# Side-chain requirements at an antibody interface with mitochondrial thioredoxin

The surface covered by the antibody Fv on mitochondrial thioredoxin from Endopterygota comprised a largely hydrophobic group of loops, bearing an exposed tryptophan and a lysine, beside an acidic helical edge. All structures and effects described here were predicted by computation, and none was measured experimentally.

Target: MSITNAFSCLCFVCVQVINSDNPVIVNFHAEWCDPCKILTPKMLELLENSDEIDVAIIDVETNLDLVETFEVKAVPAVLAFRNGVVVDKFIGLVDANSIETLIDKLKRKQQQKQ

Starting design: VH: EVKLEESGGGLVQPGGSMKLSCAASGFDFSKHWMDWVRQSPEKGLEWVAEIRSKAKNYAIHYAESVKGRFTVSRDDSKSSVYLQMNSLRAEDTGIYYCSGGFSRYWGQGTLVTVSA VL: QVVLTQSPGIMSASPGEKVTITCSASSSVYMNYWFQQKPGTSPKLWIYSISAAASGVPARFRGSGSGTSYSLTISRMEAEDAATYYCQQDSSTTWTFGGGTKLEIK

Structure prediction before any mutation:
Amino acid sequence: MSITNAFSCLCFVCVQVINSDNPVIVNFHAEWCDPCKILTPKMLELLENSDEIDVAIIDVETNLDLVETFEVKAVPAVLAFRNGVVVDKFIGLVDANSIETLIDKLKRKQQQKQ
Amino acid sequence: EVKLEESGGGLVQPGGSMKLSCAASGFDFSKHWMDWVRQSPEKGLEWVAEIRSKAKNYAIHYAESVKGRFTVSRDDSKSSVYLQMNSLRAEDTGIYYCSGGFSRYWGQGTLVTVSA
Amino acid sequence: QVVLTQSPGIMSASPGEKVTITCSASSSVYMNYWFQQKPGTSPKLWIYSISAAASGVPARFRGSGSGTSYSLTISRMEAEDAATYYCQQDSSTTWTFGGGTKLEIK
């Protein structure tokens, strides 16, 4: 089963990040963020057939505690977690090449673990 | 409809003290970090202080030019942020704004004049 | 601490002219904002996240840049665009503003 299904939740992101055996990509966005409307669908497309990476989609306006905790001061933002620890962070302008590189990096390390 | 309203400015002598207030409405104030930014004709915009929300244990950061003299605080029950200014200097003269919501919300500012 | 240098300090442009304002940072950052301010008013967020226009900003405004070099471009100057523009960056625990660029209509 593909795990490109996104979660939109208040509390579950922390639990998903802490308890996941997979790396987790967390995308922070807002309705007023026009670049977010391009980035989020592109990320989901890139992860469509992967069961190696979990994805969470977070609206900053309804998750300000997470915004503060991870110091996400601009959108779009992308954080990557492995074993509950931030391993990469992109705040503001995030292009497709950076996301593709991140996905490849996360997949290679996950395959070594298998 | 978001509103930020600063108050408490006025004329003060060097070495004096003054407390500014910023009342917020129209958004979930308790979840937002807040900033004070001041402006003078000579220096333009200058960030002064930041206070984080409860999620960051109300952590505070100051510009070096005001550290030790200014104290920022907040009262989430009143949706208000405050700036206590002590040992005021002529270079502290300016319009003081509060800002929040990813810098999308600004008040109209309150004028502080420090003059001998 | 990051130092932001805006150029030019003052400029004039005729209606329809392309305008470019630059902001140079002393070290690389990823969070770049632009604010517009007209006399007697508070600053308004104009460009956030380097290139994203804030609500109500005309399409003729465009932000760009990376690393230490950022710019604000107006494709076709209009009279209402006369204002002072400030760049701003957040490098961690501090905020830094550029000195501003006053844009006048000719």
């Amino acid at each position: 089963m593909s795990i490109t299904n996104a979660f939109s939740c208040l509390c579950f992101v922390c639990v998903q990040v802490i308890n996941s055996d997979n790396p987790v990509i967390v995308n922070f966005h807002a309705e007023w963020c026009d670049p977010c409307k391009i980035l989020t669908p592109k990320m989901l497309e890139l992860l469509e057939n992967s069961d190696e990476i979990d994805v969470a989609i977070i609206d900053v306006e309804t998750n300000l505690d997470l915004v503060e905790t991870f110091e996400v001061k601009a959108v779009p933002a992308v954080l990557a977690f492995r074993n509950g620890v931030v391993v990469d962070k992109f705040i503001g302008l995030v292009d497709a090449n950076s996301i593709e590189t991140l996905i490849d990096k996360l997949k290679r390390k996950q395959q070594q673990k298998q | 409809e978001v509103k930020l309203e600063e108050s408490g400015g006025g004329l003060v002598q060097p070495g004096g003290s003054m407390k500014l207030s910023c009342a917020a409405s129209g958004f979930d104030f308790s979840k937002h970090w807040m900033d004070w930014v001041r402006q003078s004709p000579e220096k333009g915009l200058e960030w002064v202080a930041e206070i984080r929300s409860k999620a960051k244990n109300y952590a505070i950061h100051y510009a070096e030019s005001v550290k030790g003299r200014f104290t920022v605080s907040r009262d989430d029950s009143k949706s208000s942020v405050y700036l206590q200014m002590n040992s005021l200097r002529a270079e502290d003269t300016g319009i003081y704004y509060c800002s929040g919501g990813f810098s999308r919300y600004w008040g109209q500012g309150t004028l502080v004049t420090v003059s001998a | 601490q990051v130092v932001l240098t805006q150029s030019p300090g003052i400029m004039s442009a005729s209606p329809g002219e392309k305008v470019t304002i630059t902001c140079s940072a002393s070290s690389s950052v990823y969070m770049n904002y632009w604010f517009q301010q007209k006399p007697g008013t508070s600053p308004k967020l104009w460009i956030y996240s380097i290139s994203a226009a804030a609500s109500g900003v005309p399409a003729r405004f465009r932000g760009s840049g990376s690393g230490t070099s950022y710019s604000l471009t107006i494709s076709r100057m209009e009279a209402e665009d006369a204002a002072t523009y400030y760049c701003q960056q957040d490098s961690s625990t501090t905020w830094t503003f550029g000195g501003g660029t006053k844009l006048e209509i000719k």

Residues are numbered sequentially along each chain. Binder residues carry the prefix VH or VL, and all others belong to the target. Each trial was compared with the baseline, the best design up to that point, and substitutions were carried forward only where stated.

## 1. VH Phe102 to Arg, VL Tyr48 to Asn

Substituting VH Phe102 to Arg and VL Tyr48 to Asn was predicted to weaken binding greatly. The phenylalanine had rested against target Trp32, Val60, Val67, Lys73 and Ala74, while the tyrosine lay against Trp32 and hydrogen-bonded to its backbone. The variant could not be placed reliably, plausibly because polar groups replaced both rings on a hydrophobic surface.

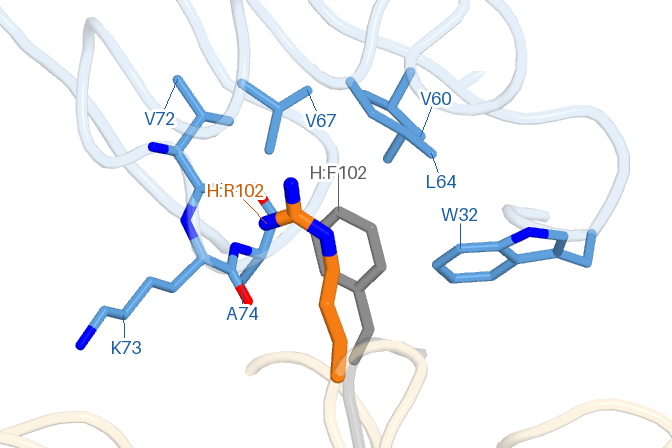
VH Phe102 (gray) to Arg (orange), overlaid on the earlier pose, with target Trp32, Val60 and Val67 in blue. Each close-up shows one of several predicted models, with close polar atoms joined by dashes; a bond that most other predictions lack is treated as absent in the text.

## 2. VH Ala55 to Asn, VL Ser49 to Arg

Predicted affinity decreased sharply with VH Ala55 to Asn and VL Ser49 to Arg. The alanine had touched target Asp65 and Glu68, and the serine had hydrogen-bonded to the Val75 backbone beside Gly92. No dependable complex emerged. Arginine may have crowded the serine's site, although its effect was not isolated.

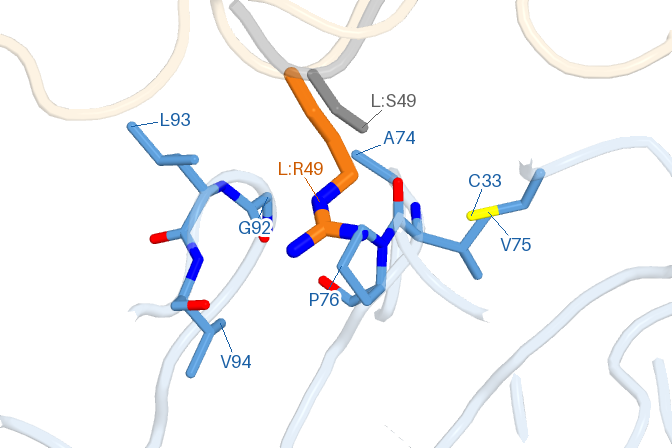
VL Ser49 to Arg, overlaid on the earlier pose near target Val75 and Gly92.

## 3. VL Ser49 to Met, VL Trp95 to Gln

The pairing of VL Ser49 to Met with VL Trp95 to Gln was predicted to be deleterious. Methionine reached target Ala74 and Ile91 but gave up the Val75 hydrogen bond, and VL Tyr48 lost its packing against Trp32. VL residue 95 only grazed Lys73 in either form, so the visible disruption centred on the methionine and its neighbour.

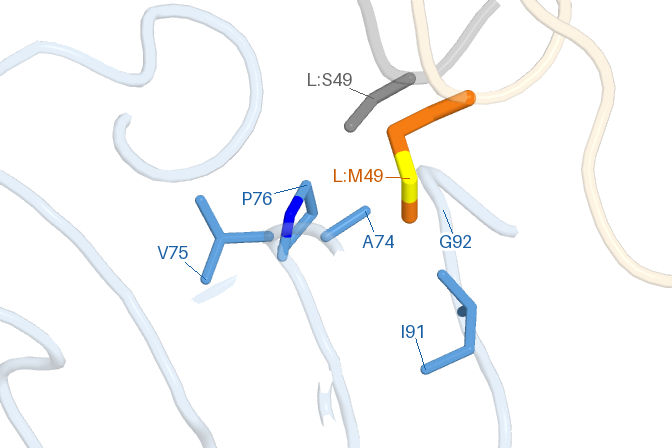
VL Ser49 to Met beside target Ala74, Val75 and Ile91.

## 4. VH Phe102 to Gln, VL Tyr33 to Leu

Together, VH Phe102 to Gln and VL Tyr33 to Leu were predicted to be severely damaging. The binding geometry became uncertain. Because the tyrosine had merely brushed target Lys73 and Ala74, loss of the extensively packed phenylalanine seemed the likelier cause.

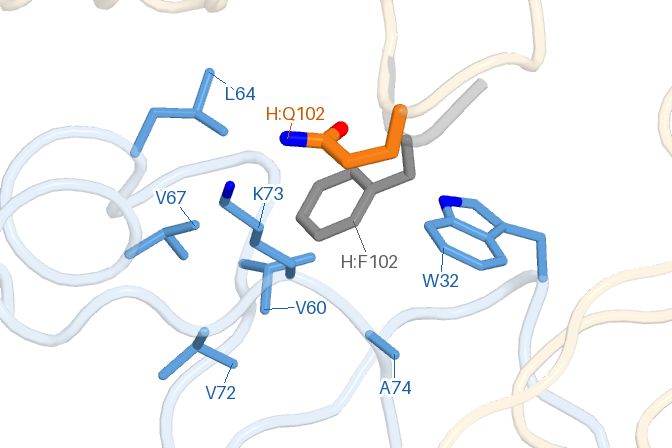
VH Phe102 to Gln, overlaid on the earlier pose among target Trp32, Val60 and Val67.

## 5. VL Ser51 to Ile

On its own, VL Ser51 to Ile was predicted to weaken binding. The serine had made only marginal contact with target Leu93, and the variant had no trustworthy placement, so the contacts did not explain the decrease.

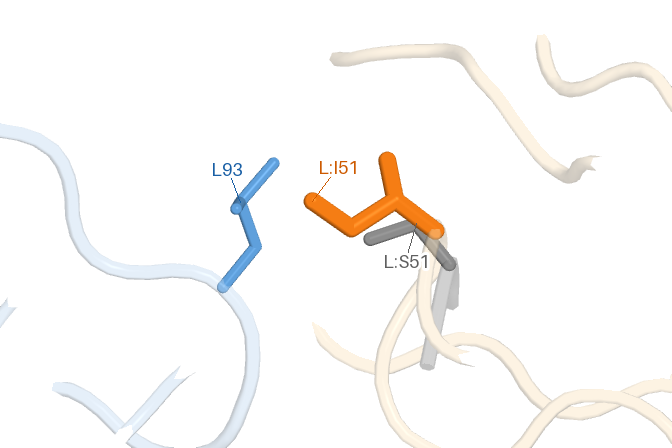
VL Ser51 to Ile near target Leu93.

## 6. VH Lys31 to Tyr, VH Arg104 to Ile

A large decrease in predicted affinity followed VH Lys31 to Tyr and VH Arg104 to Ile. The lysine had formed a salt bridge with target Asp65 and the arginine with Glu61, while they also touched Leu64 and Trp32, respectively. The new complex was poorly defined, probably reflecting lost charge complementarity with the acidic edge.

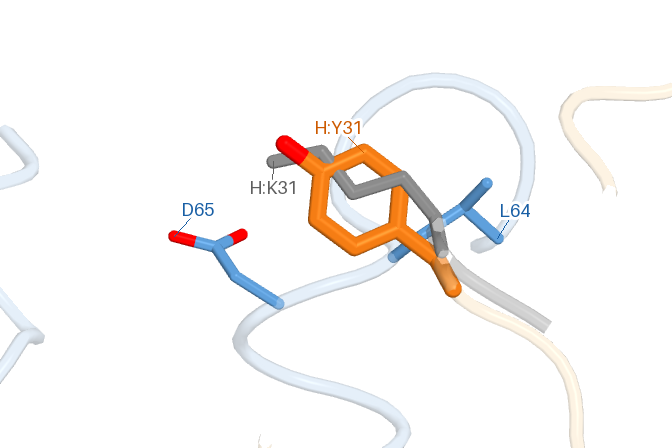
VH Lys31 to Tyr beside target Leu64 and Asp65.

## 7. VH Phe102 to Leu, VL Met31 to Asn

Combining VH Phe102 to Leu with VL Met31 to Asn was predicted to be strongly deleterious. This removed both the ring beside target Trp32 and the methionine against Ile91. Reduced hydrophobic packing was a plausible cause, but the new contacts could not be assigned.

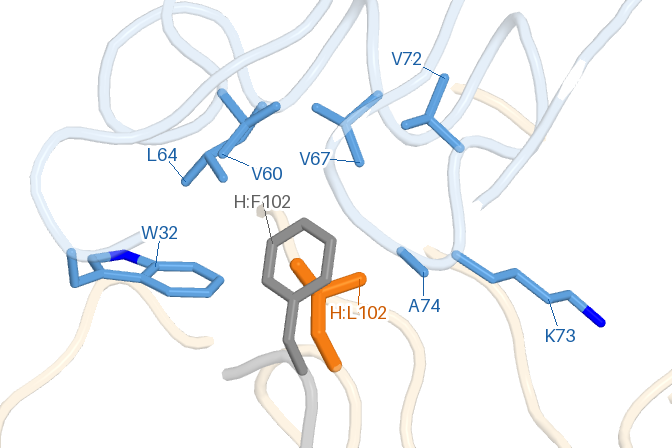
VH Phe102 to Leu among target Trp32, Val60 and Val67.

## 8. VH Arg104 to Asn, VL Tyr48 to Ser

Binding was predicted to weaken markedly with VH Arg104 to Asn and VL Tyr48 to Ser. Both original residues had contacted target Trp32, and the arginine had also paired with Glu61. The shorter replacements presumably fell short of these partners, and no reliable arrangement was found.

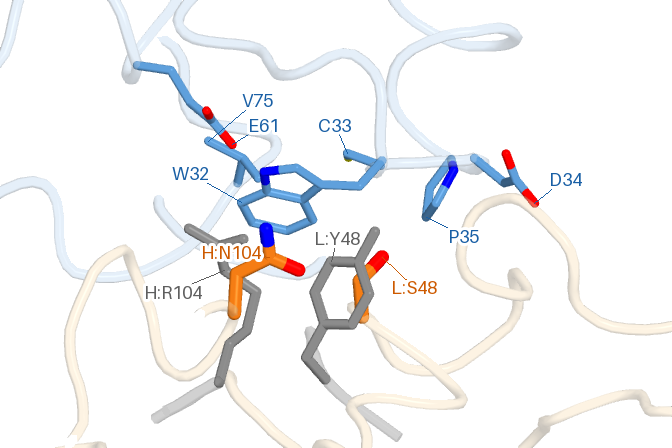
VL Tyr48 to Ser and VH Arg104 to Asn around target Trp32 and Glu61.

## 9. VL Ser49 to Lys, VL Ile50 to Val

The adjacent substitutions VL Ser49 to Lys and VL Ile50 to Val were predicted to be highly damaging. The serine had engaged the target Val75 backbone, and the isoleucine had lain against Leu93. Although the variant's orientation was uncertain, the result again suggested that a long side chain fitted poorly at VL position 49.

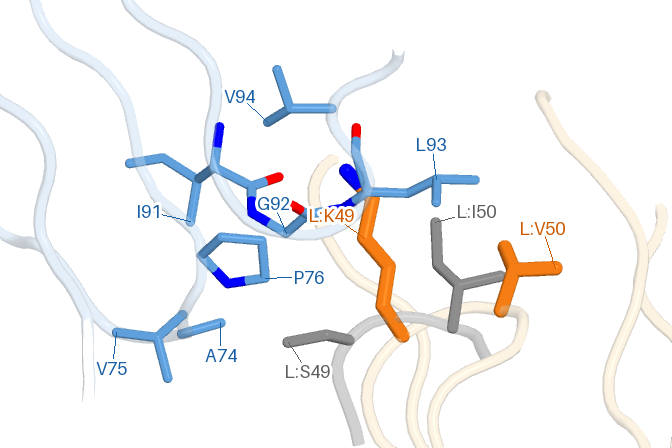
VL Ser49 to Lys and VL Ile50 to Val, overlaid on the earlier pose near target Val75 and Leu93.

## 10. VL Ile50 to Trp

Changing VL Ile50 to Trp was predicted to be neutral. Packing shifted from target Leu93 to Gly92, and VL Ser49 lost its hydrogen bond to Val75. Either the new contact compensated or that bond contributed little.

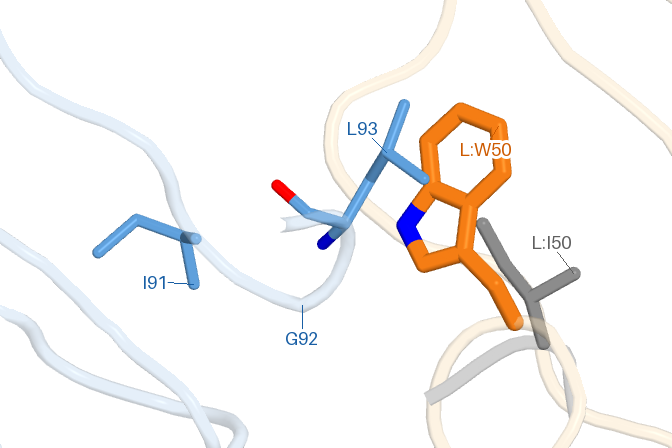
VL Ile50 to Trp beside target Ile91, Gly92 and Leu93.

## 11. VL Tyr30 to Gln, VL Ala53 to Leu

Predicted affinity increased with VL Tyr30 to Gln and VL Ala53 to Leu, and both entered the baseline. The tyrosine had only skimmed target Ile91, and neither new residue contacted the target consistently. Direct contacts therefore left the gain unexplained.

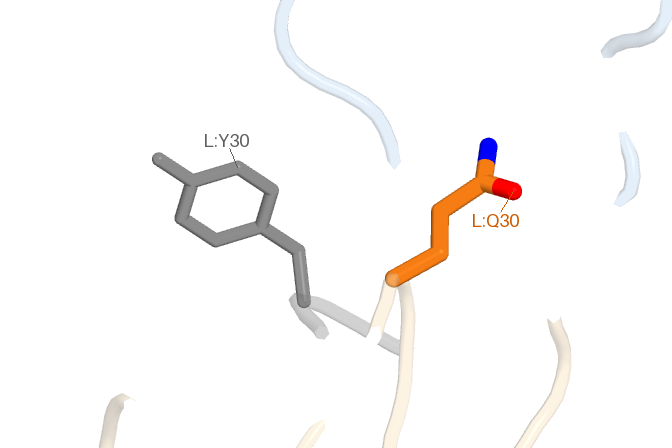
VL Tyr30 to Gln, with the old binder overlaid on the new pose and no target residue close enough to draw.

## 12. VH Phe102 to Lys, VL Ser49 to Asp

Introducing VH Phe102 to Lys and VL Ser49 to Asp was predicted to weaken binding severely. No credible complex was obtained. Burying charge against target Val60 and Val67, or beside the Val75 backbone, would probably be costly, and either substitution could have been responsible.

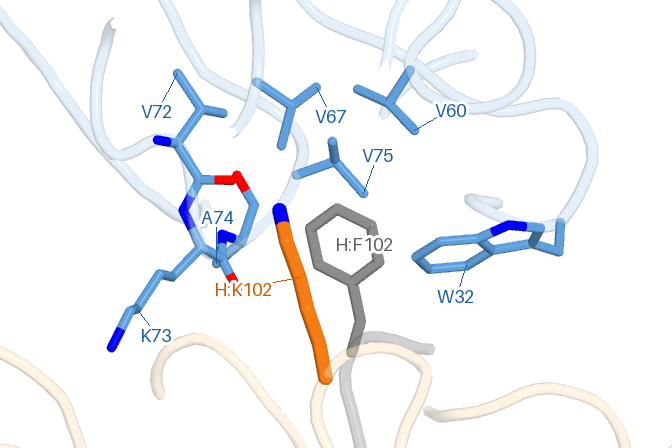
VH Phe102 to Lys, overlaid on the earlier pose among target Trp32, Val60 and Val67.

## 13. VH Ala55 to Val

The substitution VH Ala55 to Val was predicted to be beneficial and was carried forward. In the baseline, alanine had touched only target Glu68, whereas valine also reached Asp65. Its additional methyl groups probably improved the fit against the helix without adding charge.

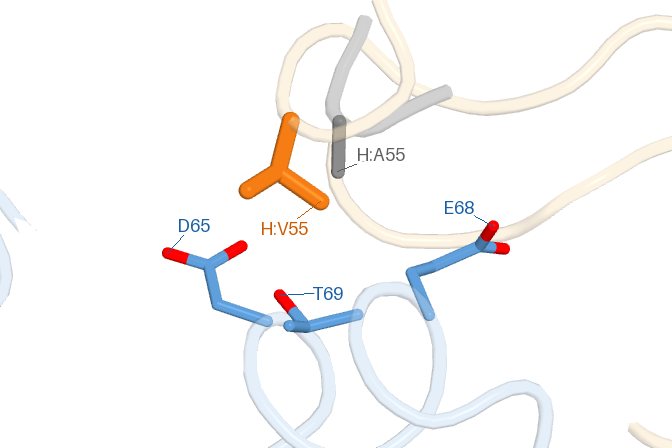
VH Ala55 to Val against target Asp65, Glu68 and Thr69.

## 14. VL Tyr33 to Ser, VL Tyr48 to Phe

Jointly, VL Tyr33 to Ser and VL Tyr48 to Phe were predicted to strengthen binding, and both were retained. Serine relinquished faint contacts with target Lys73 and Ala74, while phenylalanine preserved packing against Trp32 and Cys33. The hydrogen bond from VL Tyr48 was already absent in this baseline, suggesting a dispensable hydroxyl. No new contact at either position accounted for the gain, and neither substitution could be credited alone.

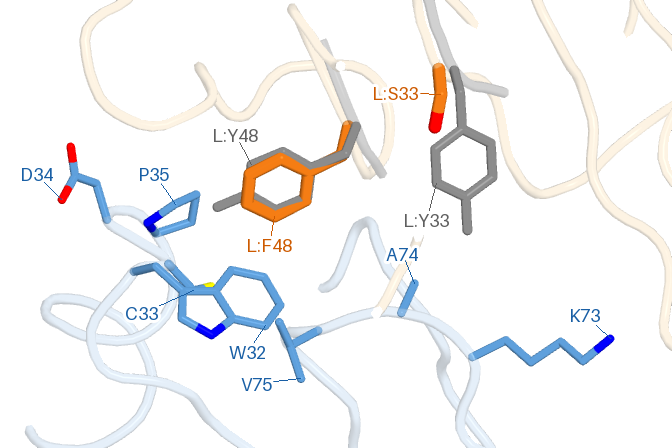
VL Tyr48 to Phe and VL Tyr33 to Ser near target Trp32, Cys33, Lys73 and Ala74.

## 15. VL Ser51 to Ala

Predicted affinity was essentially unchanged by VL Ser51 to Ala. A glancing contact with target Leu93 disappeared, implying that it had mattered little.

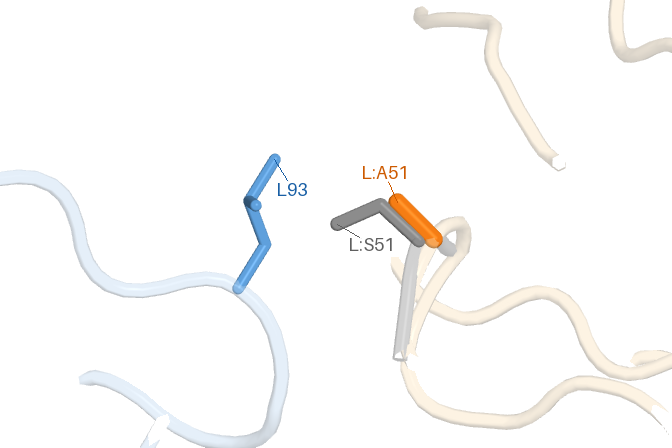
VL Ser51 to Ala near target Leu93.

## 16. VL Ser51 to Ile

Repeated on the current baseline, VL Ser51 to Ile was predicted to be tolerated, without benefit. Isoleucine now packed against target Pro35 and Leu93, so added contact did not guarantee improvement. The contrast with trial 5 suggested a dependence on the surrounding sequence.

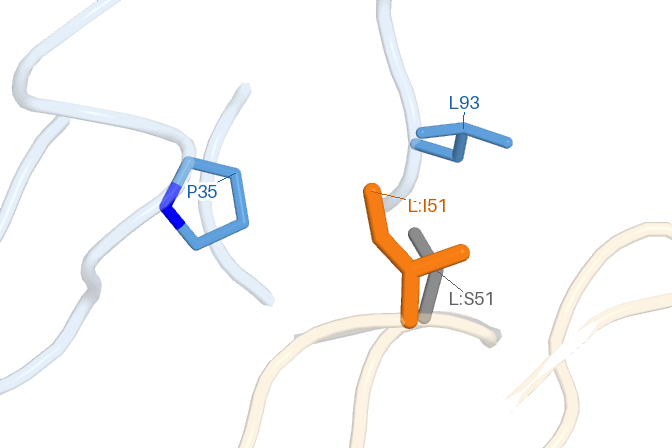
VL Ser51 to Ile beside target Pro35 and Leu93.

## 17. VH Phe102 to Leu

Made alone, VH Phe102 to Leu greatly decreased predicted affinity. Leucine still touched target Trp32 and Lys73 but lost Val60, Val67 and Ala74. New salt bridges from VH Arg52 to Glu71 and from VL Asp90 to Lys73 did not compensate. Hydrophobicity alone thus appeared insufficient without the ring's size and flat shape.

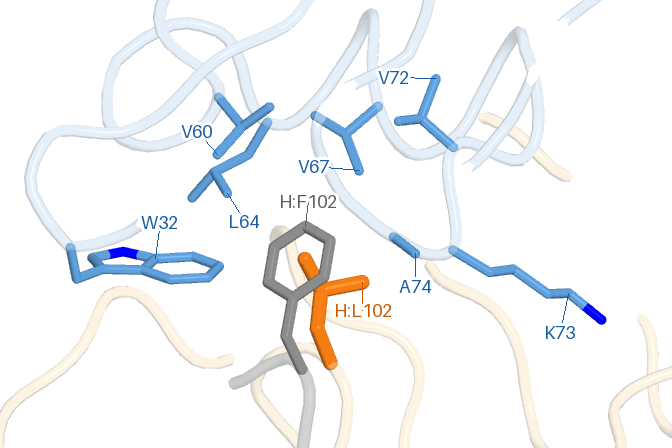
VH Phe102 to Leu among target Trp32, Val60, Val67, Lys73 and Ala74.

## 18. VH Val55 to Glu

Converting VH Val55 to Glu was predicted to be very damaging. Glutamate kept the contacts with target Asp65 and Glu68 and added a hydrogen bond to Thr69. VH Trp33 gained a backbone-mediated hydrogen bond with Glu68, but VH Arg52 and VH Ser53 lost theirs. Repulsion from the neighbouring target carboxylates probably outweighed the new bonds.

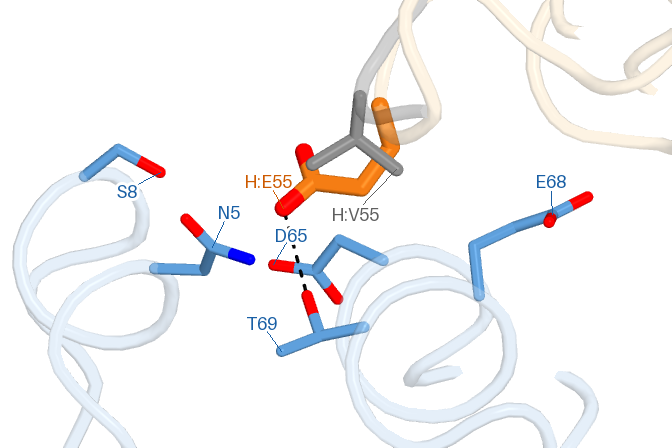
VH Val55 to Glu against target Asp65, Glu68 and Thr69.

## The resulting design and the target's preferences

The best design arose in trial 14 and carried VH Ala55 to Val, VL Tyr30 to Gln, VL Tyr33 to Ser, VL Tyr48 to Phe and VL Ala53 to Leu. Its interface was modelled with confidence, and its predicted binding was far stronger than that of the starting design.

Final design: VH: EVKLEESGGGLVQPGGSMKLSCAASGFDFSKHWMDWVRQSPEKGLEWVAEIRSKVKNYAIHYAESVKGRFTVSRDDSKSSVYLQMNSLRAEDTGIYYCSGGFSRYWGQGTLVTVSA VL: QVVLTQSPGIMSASPGEKVTITCSASSSVQMNSWFQQKPGTSPKLWIFSISALASGVPARFRGSGSGTSYSLTISRMEAEDAATYYCQQDSSTTWTFGGGTKLEIK

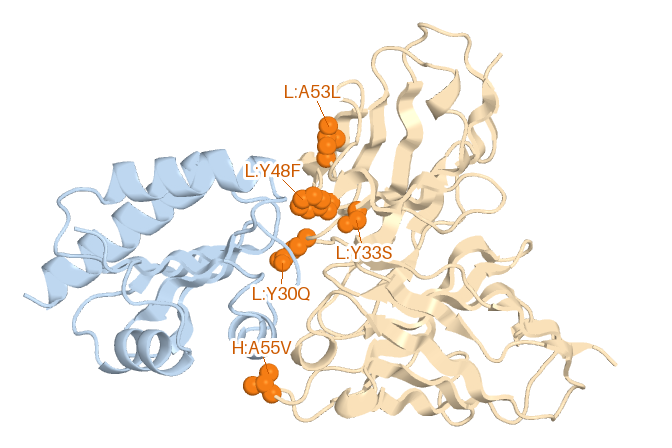
The final complex, with the target pale blue, the binder pale orange and side chains that differ from the start as orange spheres.

The predictions most clearly favoured phenylalanine at VH position 102, spanning target Trp32, Val60, Val67, Lys73 and Ala74. Paired substitutions suggested, less directly, an aromatic ring at VL position 48 against Trp32, a small uncharged serine at VL position 49, and positive charges at VH positions 31 and 104 facing Asp65 and Glu61. Along the acidic helix, VH position 55 did best with compact, nonpolar valine. Salt bridges from VH Glu50, VH Arg52 and VH Lys56 to Lys73, Glu68 and Glu71, respectively, were present in the starting and final designs but were never probed, while VL positions 50 and 51 offered some latitude without gain.

The predictions disfavoured any tested replacement of the VH Phe102 ring and negative charge at VH position 55, and they probably also disfavoured long or charged side chains at VL position 49.